Engineer: The surface this antibody covers is a set of strands and a neighbouring helix on the Ger(x)C family spore germination C-terminal domain-containing protein of Alkalihalobacillus deserti.

Target: MNDGEIGIELSESKSDIEPKFQDDKLSIKVKITGEADVAEVNTKLNLMSSNVFTELEKKTNNEIKDVVLKVISSAQKEFKSDIFGFGEIVHQKNSKEWAKLKESWRESFPDVPVDVHVDIKIQRTGTISDPFQNELIKE

Starting Fv: VH: EVQLLESGPGLVKPSQTLSLTCTVSGGSISESFYYWSWIRQHPGKGLEWIGYIYYNGFPYYNPSLKSRVAMSVDTSKNQFSLTLSSVTAADTAVYYCARESDDGTEGSIWGQGTLVTVSS VL: DIQMTQSPSSLSASVGDRVTIACRASQSVSSQLNWYQQKPGKAPKLLIYAASRLQSGVPSRFSGSGSGTDFTLTISSVRPEDFATYFCQQLWERPFTFGQGTKVDIK

Backbone model:
Amino acid sequence: MNDGEIGIELSESKSDIEPKFQDDKLSIKVKITGEADVAEVNTKLNLMSSNVFTELEKKTNNEIKDVVLKVISSAQKEFKSDIFGFGEIVHQKNSKEWAKLKESWRESFPDVPVDVHVDIKIQRTGTISDPFQNELIKE
Amino acid sequence: EVQLLESGPGLVKPSQTLSLTCTVSGGSISESFYYWSWIRQHPGKGLEWIGYIYYNGFPYYNPSLKSRVAMSVDTSKNQFSLTLSSVTAADTAVYYCARESDDGTEGSIWGQGTLVTVSS
Amino acid sequence: DIQMTQSPSSLSASVGDRVTIACRASQSVSSQLNWYQQKPGKAPKLLIYAASRLQSGVPSRFSGSGSGTDFTLTISSVRPEDFATYFCQQLWERPFTFGQGTKVDIK
């Protein structure tokens, strides 16, 4: 039974990827920013309460982070393929360091540490044209 | 070293729009993973967080000001900006810009502040 | 909004005294708390970030402790240049609210 589920719909998102070098070791930081709306509510939670929105926002950000980390892990460990273009981003942002990595990139990519930070804000229910309780809550 | 400097008019008439620009020197605003923030301090009172923006242009505002505030970034000029519409005397304050670490691993850097007075 | 309450609102201390300033959050902010020093006519200066990490260039007589809802800034041996107002700020939940300040007067 999924009576406590809340549907969340991303309305806008952007991603940024930044290579970091410390002691000649590469790591990748991924930042996801954006906005989401409440799409479906299967619970009696009071979505007009600010603390409920804060907890929903934190949970949503953690779930998105987990999904992104799983996809990156699959590309690194299962497929061993830089499908995100991290190498090209290192080249664009620090060509001097890329010159050191270029020849071994296929061997290095699977082991590059990746840190993901997600900052998605959730719009409060007051911005939805109809009361969500009349449209979204199942009776 | 990274330095931030606020600029804009010191006097704004009621009902008009306050506009401020923060110029970043000694570093690049295009670095991801920093908040580019605005904070204000009312005369004889505490500090109020206005909001922050990432270099990609995505802003996050204090709900108390959301209907009146807008922020933007101009990476070509290494600047970020604040506008506050429909000002009243309650908006008189010293306005600071700041760079803050988004993951809490670095300290913040603040500008010197600029006084904006809202008066007829 | 998370309310940040500082105590005391003011205090007087002699050079060499240990000064303790408290900051209480209305709900947990984990360790996402900064301390600032502000002198008249100047911008706030960061002293402590992440509750307990000393900002570069800040004297070691300043320290921060606490987590959750209760935080403390300590000046182990007050010096004349420590006359200022001190603020806490939580960075856990937007809006990132500040305490009302604690004014420290040096006798």

Analyst: The heavy chain lies across the strands, and the light chain reaches the helix. All structures and binding effects here come from computation rather than measurement. Numbering is sequential along each chain.

Engineer: The first trial puts alanine in place of heavy-chain Phe33, which rests against the target's Glu18, Lys20, Lys29 and Lys31 from CDR-H1. What happens?

Analyst: The swap is expected to help, and it enters the working design. Alanine only grazes Lys29 and Lys31, so the contacts don't explain the gain.

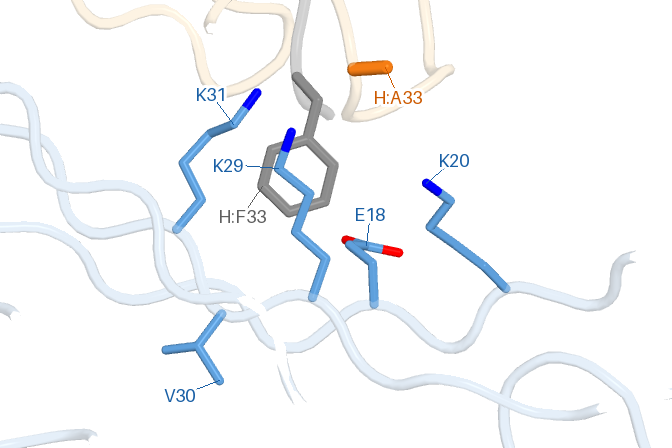
Alanine (orange) in place of heavy-chain Phe33 (gray), with target Glu18, Lys20, Lys29 and Lys31 in blue. The close-ups each come from a single predicted structure, whose polar contacts are dashed; the text counts only contacts that most of the models share.

Engineer: And alanine in place of heavy-chain Ser32, which touches target Glu18 and makes a backbone hydrogen bond to Lys31?

Analyst: That is predicted to weaken binding greatly, so serine stays. Alanine keeps those contacts, leaving the loss unexplained.

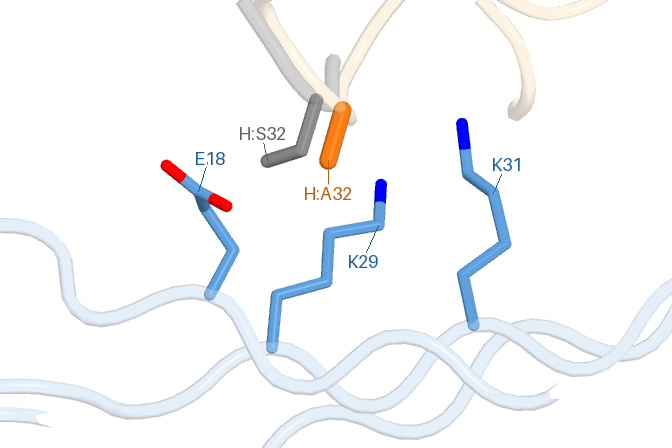
Alanine in place of heavy-chain Ser32, near target Glu18, Lys29 and Lys31.

Engineer: In CDR-H2, what about serine in place of heavy-chain Tyr60? The tyrosine hydrogen-bonds to the target backbone at Gly34 and Asp119 and lies against Asp119 and Lys121.

Analyst: It is expected to hurt badly and is dropped. The antibody can't be placed reliably on the target, perhaps because this version depends on the tyrosine's reach.

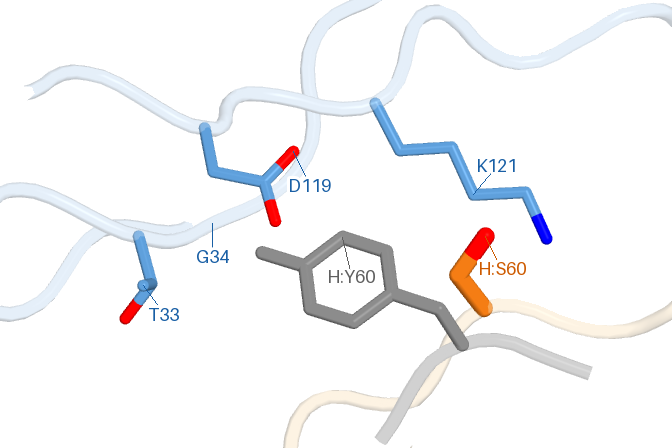
Serine in place of heavy-chain Tyr60, near target Gly34, Asp119 and Lys121.

Engineer: Suppose those heavy-chain positions change together: glycine in place of Ser32, and phenylalanine in place of both Ala33 and Tyr60?

Analyst: The combination is predicted to weaken binding and isn't kept. Gly32 makes its backbone bond to target Glu18 instead of Lys31, and Phe33 spreads over Asp16 through Glu18, Lys29 and Lys31. Phe60 keeps the packing but, lacking a hydroxyl, loses the hydrogen bonds. No single swap can be blamed.

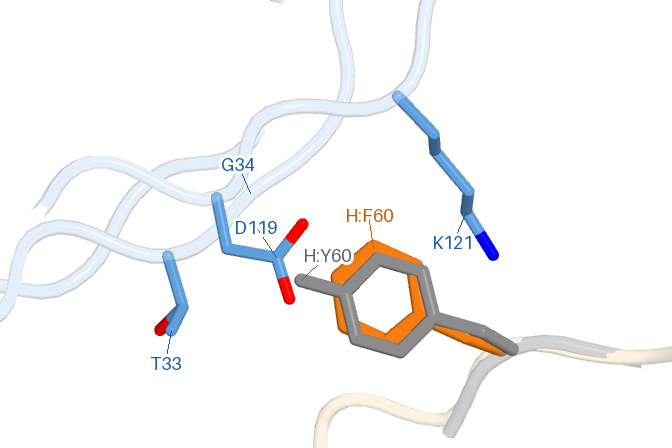
Phenylalanine in place of heavy-chain Tyr60, near target Gly34, Asp119 and Lys121.

Engineer: How does serine fare in place of light-chain Glu93, a CDR-L3 residue that touches and hydrogen-bonds to Thr54 on the target's helix?

Analyst: It is predicted to strengthen binding and joins the working design. Serine makes the same contacts. Removing a negative charge near a helix carrying Glu55 and Glu57 may be the benefit.

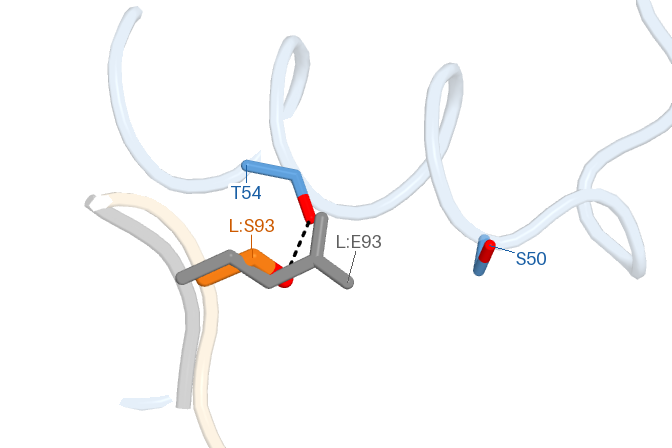
Serine in place of light-chain Glu93, near target Ser50 and Thr54.

Engineer: Next is alanine in place of heavy-chain Asn56. In CDR-H2, this asparagine hydrogen-bonds to target Asp16 and Thr33, with a backbone bond to Lys14.

Analyst: This is expected to hurt a great deal, so asparagine stays. Alanine still touches Lys14 but loses those bonds, which plausibly costs more than the neighbouring residues recover in this setting.

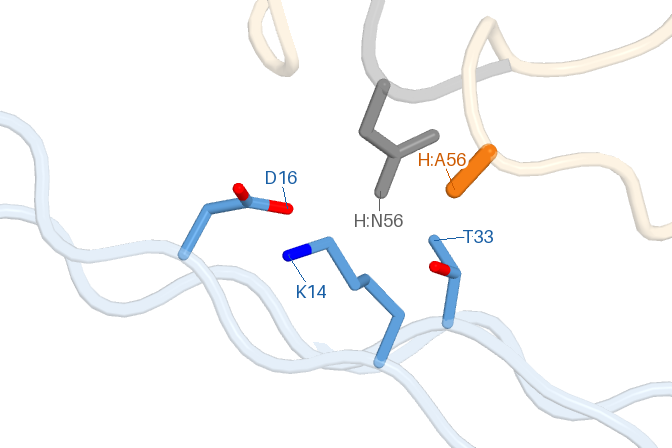
Alanine in place of heavy-chain Asn56, near target Lys14, Asp16 and Thr33.

Engineer: What of leucine in place of heavy-chain Phe58, glycine in place of heavy-chain Pro59 and aspartate in place of light-chain Ser93? Phe58 covers target Glu12, Thr33, Gly34 and Lys121, Pro59's backbone bonds to Lys121, and Ser93 bonds to Thr54.

Analyst: Together they are predicted to weaken binding sharply, and none is kept. No dependable bound structure emerges. A lost ring, a looser backbone and a restored negative charge could each contribute.

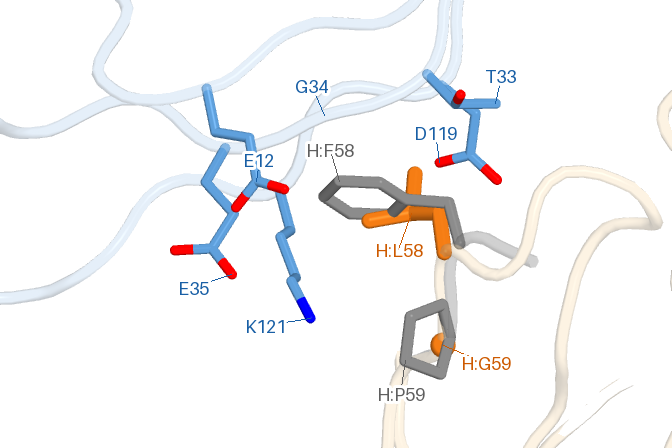
Leucine and glycine in place of heavy-chain Phe58 and Pro59, overlaid on the earlier pose near target Glu12, Thr33, Gly34 and Lys121.

Engineer: Alanine in place of heavy-chain Ser32 comes up again, with the serine still meeting target Glu18 and Lys31. What does it do here?

Analyst: Predicted binding is about unchanged, and serine stays. Alanine holds the same contacts and adds target Lys29. Only light-chain Ser93 distinguishes this from the earlier attempt, so the large loss there is no general rule.

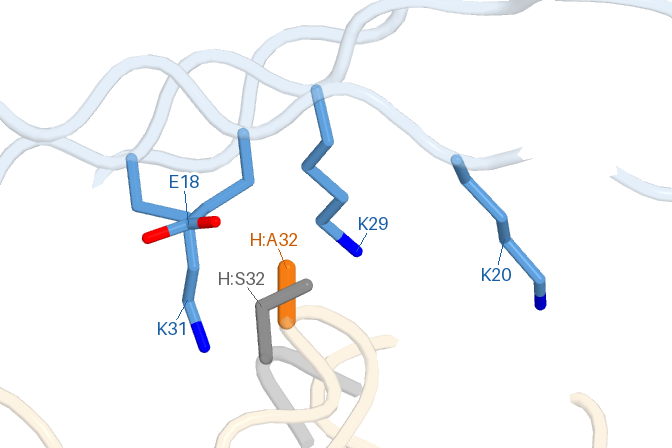
Alanine in place of heavy-chain Ser32, near target Glu18, Lys20, Lys29 and Lys31.

Engineer: And aspartate in place of heavy-chain Glu106, a CDR-H3 residue with no lasting target contact?

Analyst: Little difference is expected, and it isn't adopted. Aspartate keeps the charge and also stays clear of the target, which probably accounts for that.

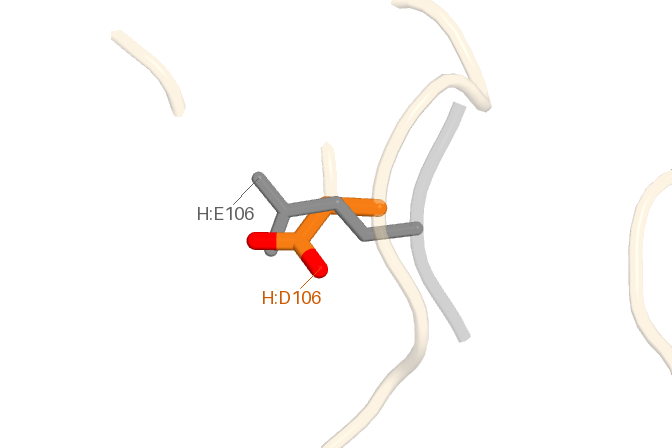
Aspartate in place of heavy-chain Glu106, with no target residue near enough to draw.

Engineer: What about methionine in place of light-chain Arg94, which forms salt bridges with target Glu57 and Asp119?

Analyst: Binding is predicted to weaken greatly, so arginine stays. The variant's position on the target is uncertain. Methionine is long but uncharged, so it presumably can't tie the acid on the helix to the acid on the strand.

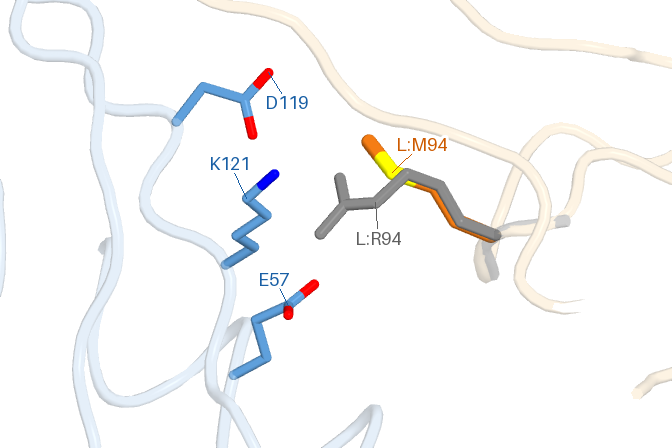
Methionine in place of light-chain Arg94, overlaid on the earlier pose near target Glu57, Asp119 and Lys121.

Engineer: Now take tyrosine in place of that Arg94, histidine in place of heavy-chain Asn56 and threonine in place of heavy-chain Asp102. Asn56 still bonds to target Lys14, Asp16 and Thr33, while Asp102 pairs with Lys29 and Lys31 and touches His117.

Analyst: The set is expected to hurt severely and is discarded. There is no trustworthy complex to inspect. Losing charge pairs on both chains is a plausible cause, though the swaps can't be separated.

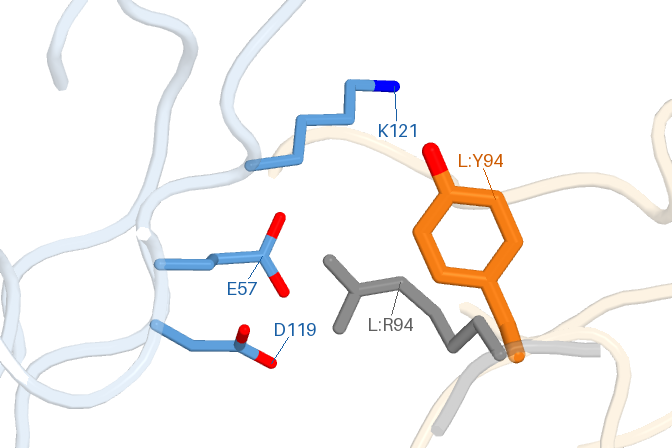
Tyrosine in place of light-chain Arg94, overlaid on the earlier pose near target Glu57, Asp119 and Lys121.

Engineer: Another heavy-chain trial has alanine in place of both Ser32 and Asn56, and phenylalanine in place of Ala33. Beforehand, Ala33 just brushes target Lys29, and the others have their usual partners.

Analyst: Binding is predicted to stay about level, and the working design stands. Ala56 again loses its hydrogen bonds. However, Phe33 lies across target Glu18, Lys29, Val30, Lys31 and His117, heavy-chain Tyr54 bonds to Lys31, and heavy-chain Tyr55 bonds to Lys14 and Asp16. These gains may compensate.

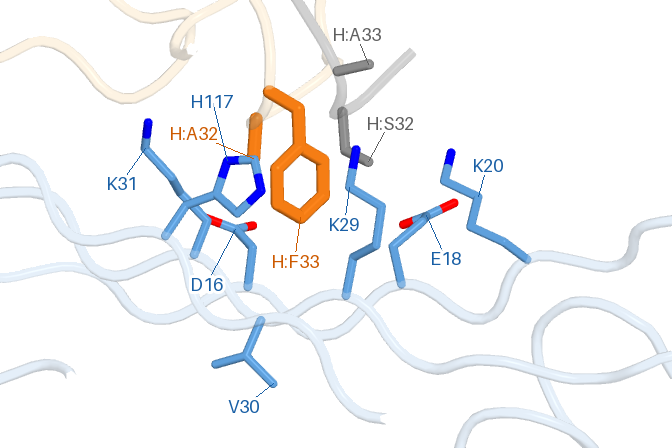
Phenylalanine and alanine in place of heavy-chain Ala33 and Ser32, near target Asp16, Glu18, Lys29, Lys31 and His117.

Engineer: What follows from phenylalanine in place of heavy-chain Ala33, serine in place of heavy-chain Tyr60 and asparagine in place of light-chain Gln27? Ala33 skims target Lys29, Tyr60 meets Gly34, Asp119 and Lys121, and Gln27, in CDR-L1, bonds to Ser50 and the backbone of Asn51.

Analyst: This is predicted to strengthen binding, and all three enter the working design. Phe33 now sits against target Lys29, Val30, Lys31, Asp115 and His117, a shift from its starting position. Asn27 bonds to Asn51, Ser60 hardly reaches Lys121, and heavy-chain Tyr35 gains a bond to Lys31. Since Ser60 alone was expected to hurt badly, the rearranged contacts may be what accommodates it, but no swap can take sole credit.

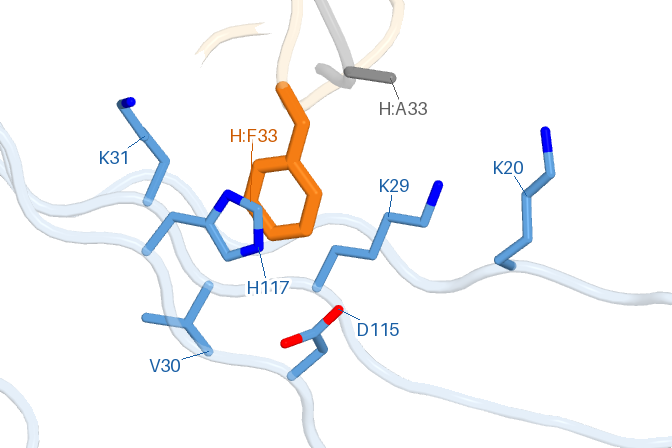
Phenylalanine in place of heavy-chain Ala33, near target Lys29, Val30, Lys31, Asp115 and His117.

Engineer: And glycine in place of light-chain Ser93, still hydrogen-bonded to target Thr54?

Analyst: No real change is expected, so serine remains. Glycine scarcely meets Thr54, while light-chain Trp92 gains a bond to target Glu55. Either that compensates or the serine's bond matters little.

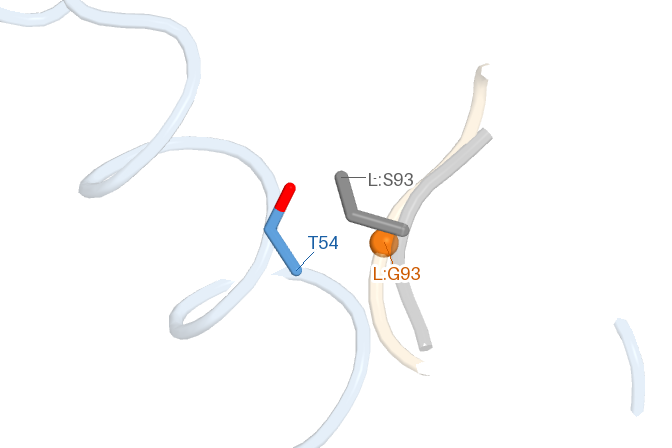
Glycine in place of light-chain Ser93, near target Thr54.

Engineer: How about asparagine in place of heavy-chain Asp103, which leans on target His117 from CDR-H3?

Analyst: It is expected to hurt greatly and is left out. Asparagine makes only glancing contact with His117, and heavy-chain Ser32 loses its bonds to target Glu18. The side chains are similar in size, so the negative charge probably matters beside this lysine-rich surface.

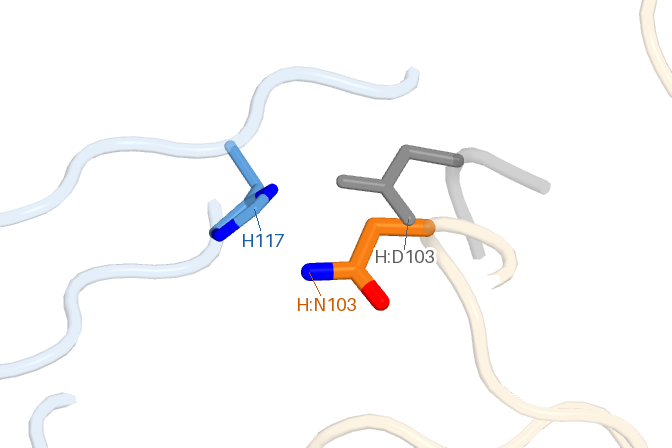
Asparagine in place of heavy-chain Asp103, near target His117.

Engineer: On the heavy chain, consider glycine in place of Tyr35, leucine in place of Ser60 and alanine in place of Asp103. Tyr35 touches and bonds to target Lys31 and Asp119, Ser60 grazes Lys121, and Asp103 meets His117.

Analyst: They are predicted to weaken binding heavily, and none is carried forward. The bound arrangement is unresolved. Removing Asp103's charge fits the previous result, and losing the tyrosine may add to it.

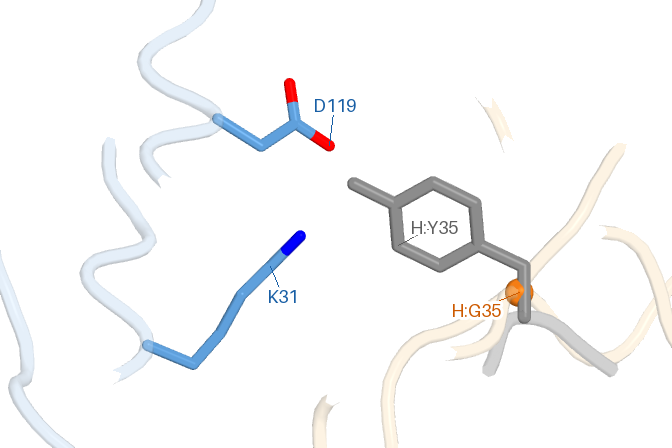
Glycine in place of heavy-chain Tyr35, overlaid on the earlier pose near target Lys31 and Asp119.

Engineer: What does tryptophan do in place of heavy-chain Phe33, which covers target Lys29 through Lys31, Asp115 and His117?

Analyst: It is expected to hurt badly, so phenylalanine stays. Tryptophan lies against target Glu18, Lys20 and Lys29 instead, and heavy-chain Ser32 loses its hold on Glu18. The larger ring may not fit the patch beside His117.

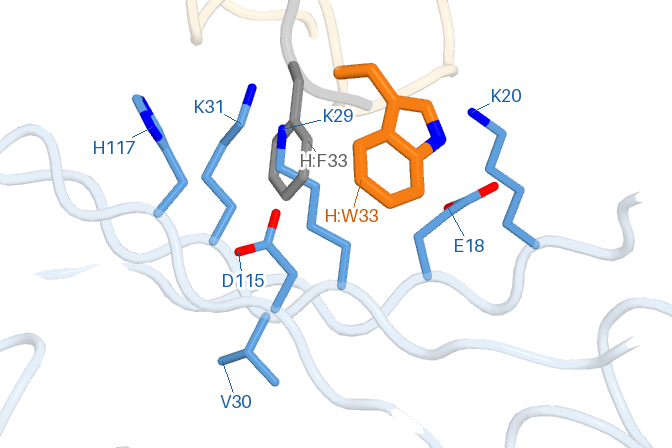
Tryptophan in place of heavy-chain Phe33, near target Glu18, Lys20, Lys29, Asp115 and His117.

Engineer: Which design comes out best overall?

Analyst: The one with serine in place of heavy-chain Tyr60, asparagine in place of light-chain Gln27 and serine in place of light-chain Glu93. It is predicted to bind far more strongly than the start, with a confidently modelled interface.

Final Fv: VH: EVQLLESGPGLVKPSQTLSLTCTVSGGSISESFYYWSWIRQHPGKGLEWIGYIYYNGFPSYNPSLKSRVAMSVDTSKNQFSLTLSSVTAADTAVYYCARESDDGTEGSIWGQGTLVTVSS VL: DIQMTQSPSSLSASVGDRVTIACRASNSVSSQLNWYQQKPGKAPKLLIYAASRLQSGVPSRFSGSGSGTDFTLTISSVRPEDFATYFCQQLWSRPFTFGQGTKVDIK

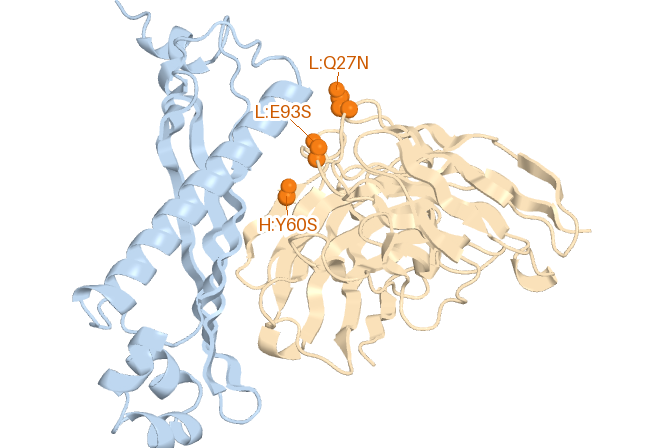
The final complex, with the target pale blue, the binder pale orange and side chains that differ from the start as orange spheres.

Engineer: So what does this target want from a binder?

Analyst: The predictions favor complementary charges: light-chain Arg94 between target Glu57 and Asp119, and heavy-chain Asp103 by His117. Heavy-chain Asp102 pairs with target Lys31, though it is never swapped alone. Along the strands they favor heavy-chain Phe33 seated toward His117 and a hydrogen-bonding Asn56. The heavy-chain aromatics Tyr35, Tyr52, Tyr54 and Phe58 also line the interface, with their individual worth untested. At the helix, a small uncharged residue suits light-chain position 93.

They argue against neutralizing light-chain Arg94 or heavy-chain Asp103, and against tryptophan at heavy-chain position 33. Trimming heavy-chain Ser32, Asn56 or Tyr60 is predicted to be costly in one setting and tolerated in another, so each needs judging alongside the swaps that accompany it.